Target, a YcfA family protein from candidate-phyla bacteria: MKLPPSAKNITARRLISALKRDGFHLTTGRRGVLLFRHPDGRKVEVHFHHSGQTFPPKTLKAMIEDAAWTIEDLKRLKLIP

Starting antibody Fv: VH: EVQLVQSGAEVKKPGASVKVSCKASGYDLTISTMYWVRQAPGQGLEWIGEIATLARLTNFNEKFKSRATLTVDTSTSTAYLELSSLRSEDTAVYYCARSVAKDYWGQGTLVTVSS VL: DIQMTQSPSSLSASVGDRVTITCKASQNIGSGVAWFQQKPGKAPKGLIRSATVLLSGVPSRFSGSGSGTDFTLTISSLQPEDFATYYCQQVYNPPYTFGQGTKVEIK

This is the structural model for those sequences.
């Protein structure tokens, strides 16, 4: 999947909120590392230092792919316009 | 392009240990869960365990929990499965795979345990 | 542990036939099922996730259905390249167990 330029503005806070709204549950976490699981088998790890940070492009793409999110999902979850 | 490349075939004696490597390229290994599956000759697929690579959290099939270790080396983007106290029943092809959301599998590593 | 019971263990069919493979979970697992195809000497290839969602690059003749405990993989019109063994896997709770496999043979 090719991410639109607006995706680079996704912060850790917005990503975590979107995961929770999409049915992922936080199963465990340690300082700056959260593991989210979905009952359908999807898993996403999020590493961040502060809630306002964004992510390198390859890191962001990998998290979106692990969440199995399409562009339409990103719009629905308010991660891109 | 995402690739998982595993180490080569191994021949071991009963009681030994084996360490199978799985090198990732084309993505950041540290942000994805890696899981391991094996297949004995002529048999079905058996899930061994998984590692959440950032959190370093593991889950194992209880059958393997006392003998299996999953680790990652972030500097080389390589995941490892180590299986100790090998038996002839551990003869199998061992696969690494990335999460169920995307279908990435290593090519498999044959481990043969024989006297 | 959640057991996945797959049936049949093998079947023979002709090109063009509709093929149905079933998988039954020992407990309710919602949509937490994946399906795989494996050809001799090759790594498994994912077909379906979340019981019904076709993975990218998988031909549209493959489909998945079911929820809860009963799941089905269907090949709507069998092709010669579909000769393989098929596995279901529950991905709901570890250990993520596989069904025992279904070998599909072309007549």

The site spans strands carrying Leu35, Arg37, Gly41, Arg42, Lys43 and Glu45, a loop with Pro39 and Asp40, and a helical stretch from Lys58 to Asp66. Binder residues are prefixed H: (heavy) or L: (light) and numbered sequentially along each chain; unprefixed residues are the target's. All structures and binding effects here come from prediction, not measurement.

## Step 1: H:R98L

H:R98L, placed in the starting design, shifts predicted binding unfavorably. H:Arg98 in CDR-H3 forms a salt bridge with Asp66, whereas the shorter, uncharged leucine finds no stable partner. H:Lys102 leaves Glu65 to pair with Asp66, but apparently cannot make up the loss. The starting design remains the current lead.

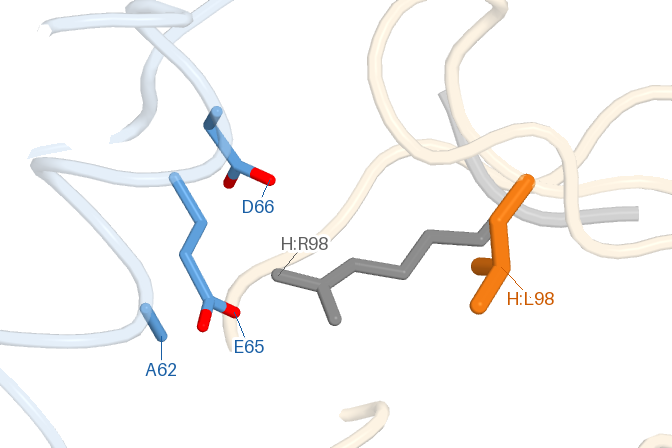
H:R98L near Ala62, Glu65 and Asp66, with the old side chain gray, the new one orange and target residues blue. These views use one predicted model apiece and draw its polar contacts as dashes; the text counts only contacts that most of the models share.

## Step 2: L:V91H

For L:V91H, the computed call is much worse. Both valine and histidine at this CDR-L3 position rest against Gly41. L:Tyr92 gains a backbone hydrogen bond to Arg37, but H:Glu50 loses its salt bridge to that arginine and H:Ala52 leaves Leu35. The larger, polar ring may disturb how the whole Fv sits, and valine stays.

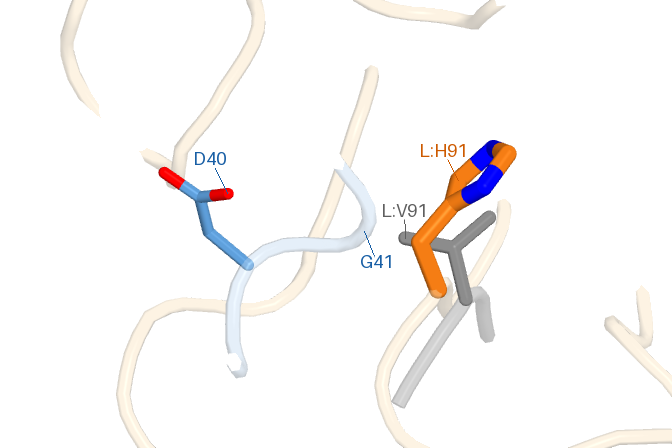
L:V91H beside Asp40 and Gly41.

## Step 3: H:I31V

With H:I31V, the binder is predicted to hold the target more firmly. Isoleucine in CDR-H1 contacts Thr59; valine, one carbon smaller, reaches both Thr59 and Met63 and makes a backbone-to-backbone hydrogen bond with Glu45. H:Asp28 now hydrogen-bonds to Thr59 and H:Arg98 adds a salt bridge to Glu65, although H:Thr53 and H:Leu54 each give up a contact with Glu45. The trimmed side chain probably lets the loop settle closer. This becomes the current lead.

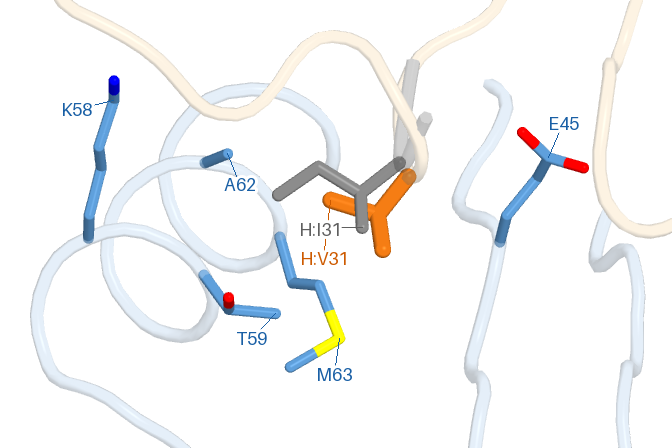
H:I31V among Glu45, Lys58, Thr59, Ala62 and Met63.

## Step 4: H:R98K/A101Q

Benchmarked against the current lead, H:R98K/A101Q ranks far lower for predicted binding. Arginine's broad guanidinium group engages Glu65, Asp66 and the Ala62 backbone, while lysine keeps only Asp66. H:Ala101 nestles against Arg42, Asp66 and Ala68, while glutamine keeps only Ala68. CDR-H1 also loses contacts with the helix. Either mutation could be responsible, and neither is kept.

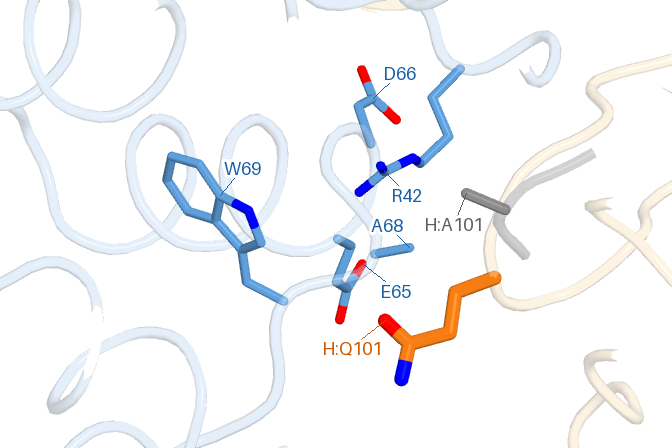
H:A101Q with Arg42, Glu65, Asp66, Ala68 and Trp69.

## Step 5: H:A101R

H:A101R is likely to be strongly detrimental to binding relative to the current lead. Alanine's snug fit gives way to a glancing contact with Glu65, and H:Lys102 loses its own contact there. Nearby acids might seem to invite arginine, but the space appears to suit a methyl group better, so alanine stays.

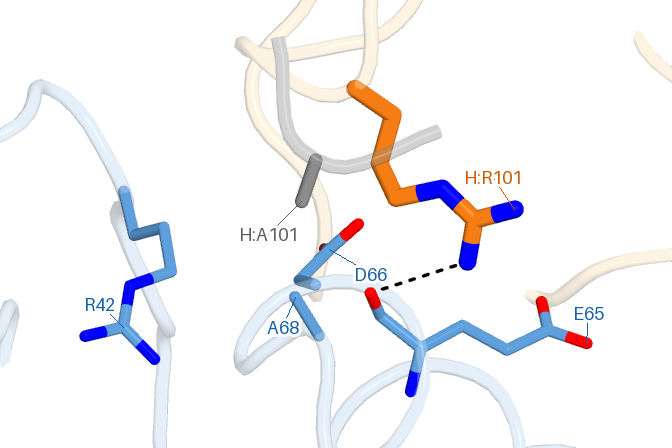
H:A101R near Arg42, Glu65, Asp66 and Ala68.

## Step 6: H:T53R

H:T53R, compared with the current lead, is predicted to reduce affinity. Threonine and arginine at this CDR-H2 position both just graze Glu45, so the new charge earns no salt bridge. Its neighbors H:Ala52 and H:Leu54 lose hydrophobic contacts with Leu35 and Val33, and H:Val31 loses Met63. The cost looks indirect, perhaps through a shifted loop, and the mutation is dropped.

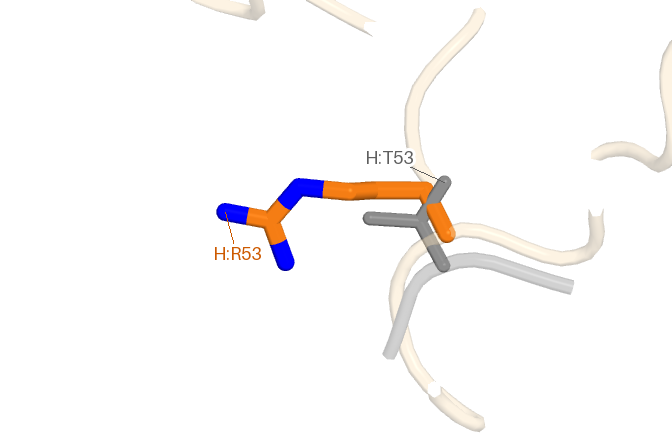
H:T53R, with no target residue close enough to be drawn.

## Step 7: H:R98M/L:R49T

Putting H:R98M/L:R49T into the current lead shifts predicted binding very unfavorably. In the lead, H:Arg98 grips the acidic helix, and framework residue L:Arg49 pairs with Asp40 despite lying near the like-charged Arg42. The variant cannot be placed reliably on the target, so its contacts are unknown. Removing both sets of salt bridges is a plausible cause, and both arginines stay.

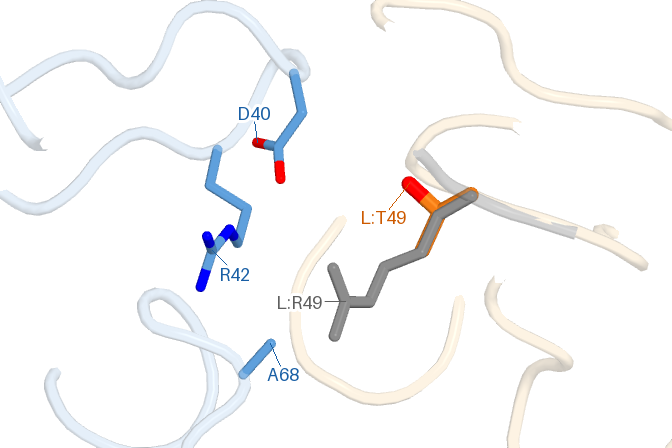
L:R49T near Asp40, Arg42 and Ala68, with the variant laid onto the earlier design's pose.

## Step 8: H:S32N

The modelled verdict on H:S32N is much worse. Asparagine preserves the hydrogen bond that serine makes from CDR-H1 to Asp66. However, H:Asp28 loses its packing against Lys58 and Thr59, and H:Val100 comes off Gly41. Fitting in the larger amide may push the surrounding loops away, so serine is retained.

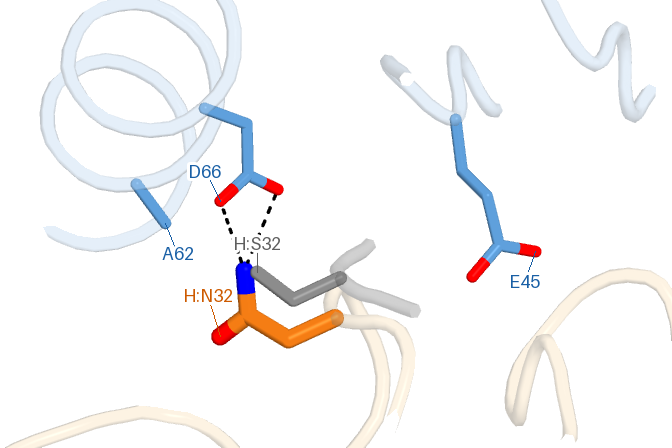
H:S32N with Glu45, Ala62 and Asp66.

## Step 9: H:Y27Q/L:S50F

Carrying H:Y27Q/L:S50F, the binder is expected to hold the target far less firmly. H:Tyr27 only brushes Lys58 and Ala62, and glutamine brushes Lys58 alone. In CDR-L2, phenylalanine lies against Asp40, Arg42 and Ala68 but cannot make serine's hydrogen bond to Asp40. H:Asp28 and H:Val31 also lose helix contacts. The two effects cannot be separated, and the pair is discarded.

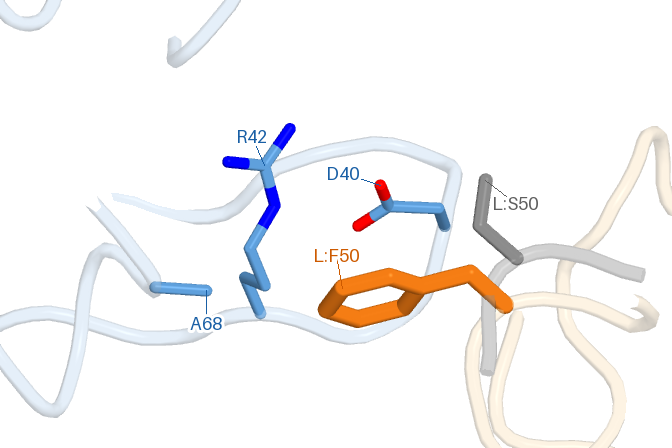
L:S50F against Asp40, Arg42 and Ala68.

## Step 10: H:K102T

Set against the current lead, H:K102T ranks higher for predicted binding. Lysine and threonine at this CDR-H3 position both lie against Glu65, and nothing changes elsewhere, so the contacts do not explain the gain. The variant becomes the current lead, carrying H:I31V/K102T.

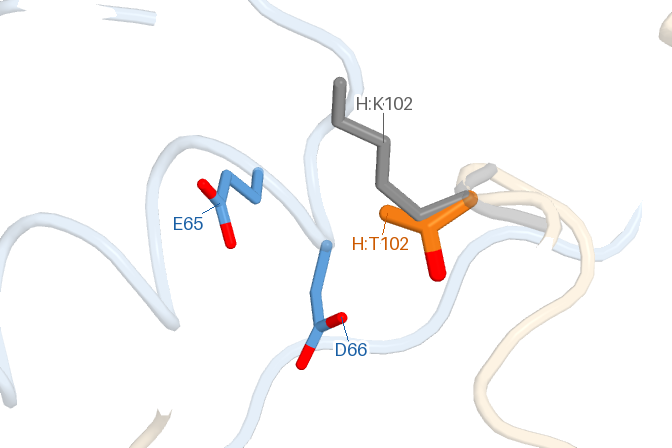
H:K102T beside Glu65 and Asp66.

## Step 11: H:A101R

H:A101R, now alongside H:Thr102, is likely to be very harmful to binding. Arginine loses alanine's contacts with Asp66 and Ala68 and presses against Arg42, bringing two positive charges together. H:Thr33 also leaves Lys43. Repulsion may contribute here, but excess size better fits both this result and step 5. Alanine stays.

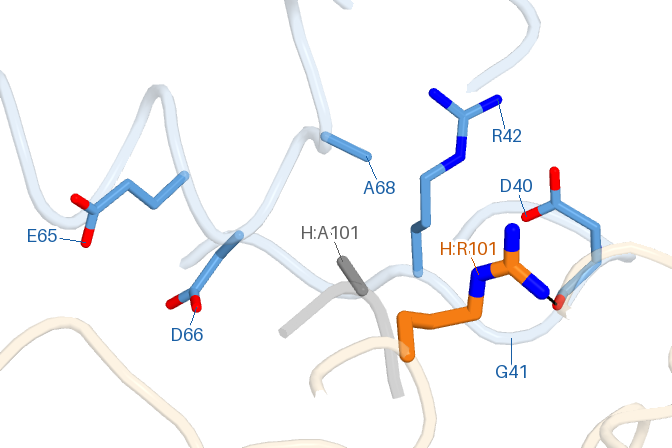
H:A101R amid Asp40, Gly41, Arg42, Glu65, Asp66 and Ala68.

## Step 12: L:S31H/S50Y

L:S31H/S50Y is predicted to cut affinity sharply compared with the current lead. L:Ser31 in CDR-L1 skims Asp40, while histidine makes no lasting contact. L:Tyr50 sits against His38 and Asp40 without serine's hydrogen bond, and L:Tyr92 loses Pro39. The light chain's fit to this loop appears disturbed, and neither mutation is carried forward.

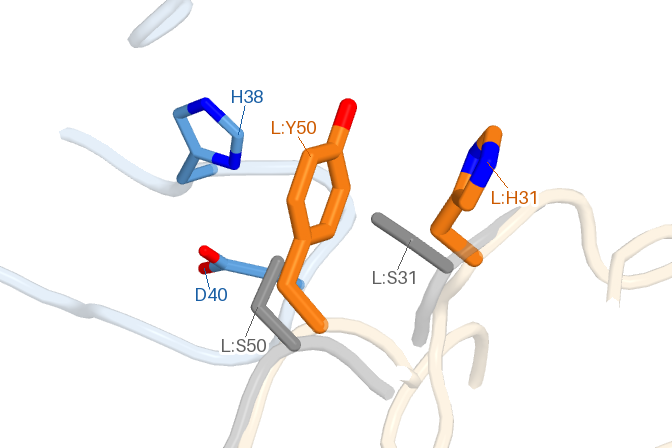
L:S31H/S50Y near His38 and Asp40.

## Step 13: L:S50Y

On its own in the current lead, L:S50Y moves predicted binding in a strongly unfavorable direction. Tyrosine again trades the Asp40 hydrogen bond for contact with His38 and Asp40. L:Val91 picks up Asp40, but L:Tyr92 leaves Pro39 and L:Tyr96 loses its packing against Lys43. Tyrosine alone is thus enough for a large loss, probably because the ring cannot place its hydroxyl where serine does. Serine stays.

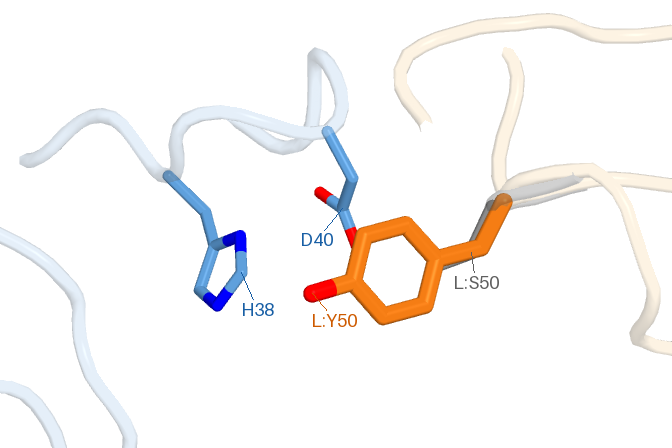
L:S50Y against His38 and Asp40.

## Step 14: H:L54R/L:Y92T

For H:L54R/L:Y92T, the computed call is worse. H:Arg54 keeps the backbone hydrogen bond to Glu45 and adds a hydrogen bond to His47, but gives up leucine's contact with Val33. L:Thr92 replaces tyrosine's packing against Pro39 with a hydrogen bond to its backbone, and L:Tyr96 loses a hydrogen bond to Lys43. The new polar contacts may not repay the lost hydrophobic ones, though neither mutation can be singled out. The current lead stands.

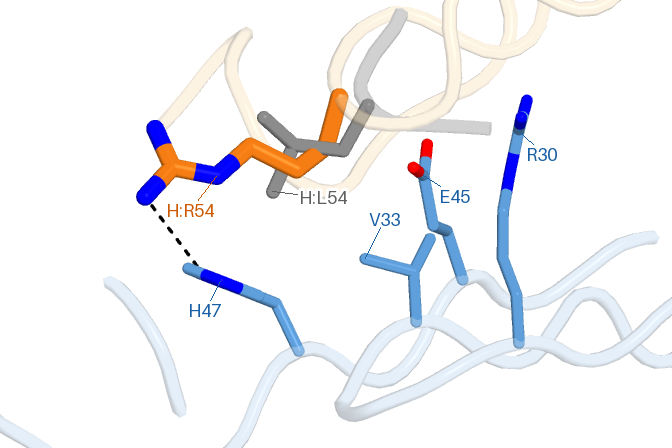
H:L54R with Arg30, Val33, Glu45 and His47.

## Step 15: H:L57E/S99F

With H:L57E/S99F, the modelled binder holds the target more firmly. H:Leu57 in CDR-H2 has only marginal contact with Thr28 and Leu35; glutamate lies along Leu35 and forms a salt bridge with Arg37, which H:Glu50 now pairs with too. In CDR-H3, H:Phe99 gives up serine's hydrogen bond to Asp66 and finds no steady partner, while L:Tyr96 loses its packing against Lys43. The acidic pair around Arg37 is an attractive explanation, but neither mutation is tested alone. Both are kept.

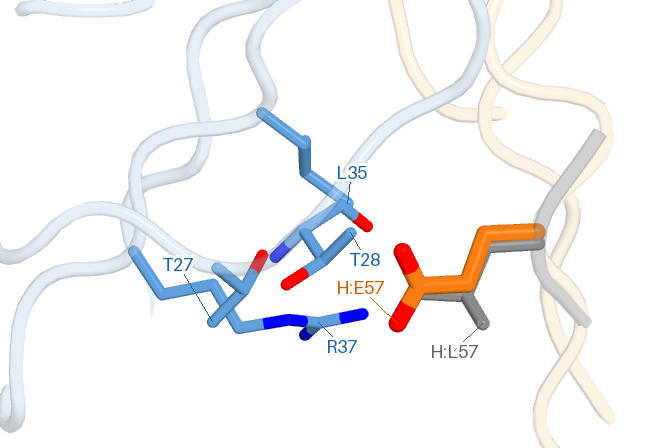
H:L57E near Thr27, Thr28, Leu35 and Arg37.

## The resulting design

The best design overall carries H:I31V/L57E/S99F/K102T with an unchanged light chain. Its predicted binding is far better than the start's, and its interface is modelled with confidence.

Final sequence: VH: EVQLVQSGAEVKKPGASVKVSCKASGYDLTVSTMYWVRQAPGQGLEWIGEIATLARETNFNEKFKSRATLTVDTSTSTAYLELSSLRSEDTAVYYCARFVATDYWGQGTLVTVSS VL: DIQMTQSPSSLSASVGDRVTITCKASQNIGSGVAWFQQKPGKAPKGLIRSATVLLSGVPSRFSGSGSGTDFTLTISSLQPEDFATYYCQQVYNPPYTFGQGTKVEIK

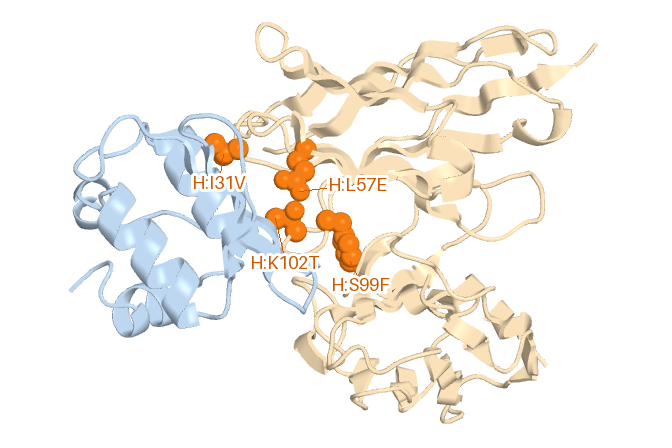
The final complex, with the target pale blue, the binder pale orange and side chains that differ from the start as orange spheres.

## What this target wants

The predictions favor matching charges patch by patch. H:Arg98 serves Glu65 and Asp66, and every variant replacing it fares worse. H:Glu50 and H:Glu57 face Arg37, with H:Glu50 also reaching Lys43, while L:Arg49 pairs with Asp40.

Close to the target surface, they favor small side chains: valine at H:31 and L:91, alanine at H:101, and serine at H:32 and L:50 for hydrogen bonds to Asp66 and Asp40. Threonine is preferred to lysine at H:102, for unclear reasons. The CDR-H2 backbone holds Glu45, supported by hydrophobic contacts from H:Ala52 to Leu35 and H:Leu54 to Val33, while L:Tyr92 covers Pro39.

The predictions disfavor aromatic rings at L:50, histidine at L:91, asparagine at H:32 and arginine at H:53 or H:101. Extra bulk at these positions tends to cost contacts elsewhere, even when the local contact survives.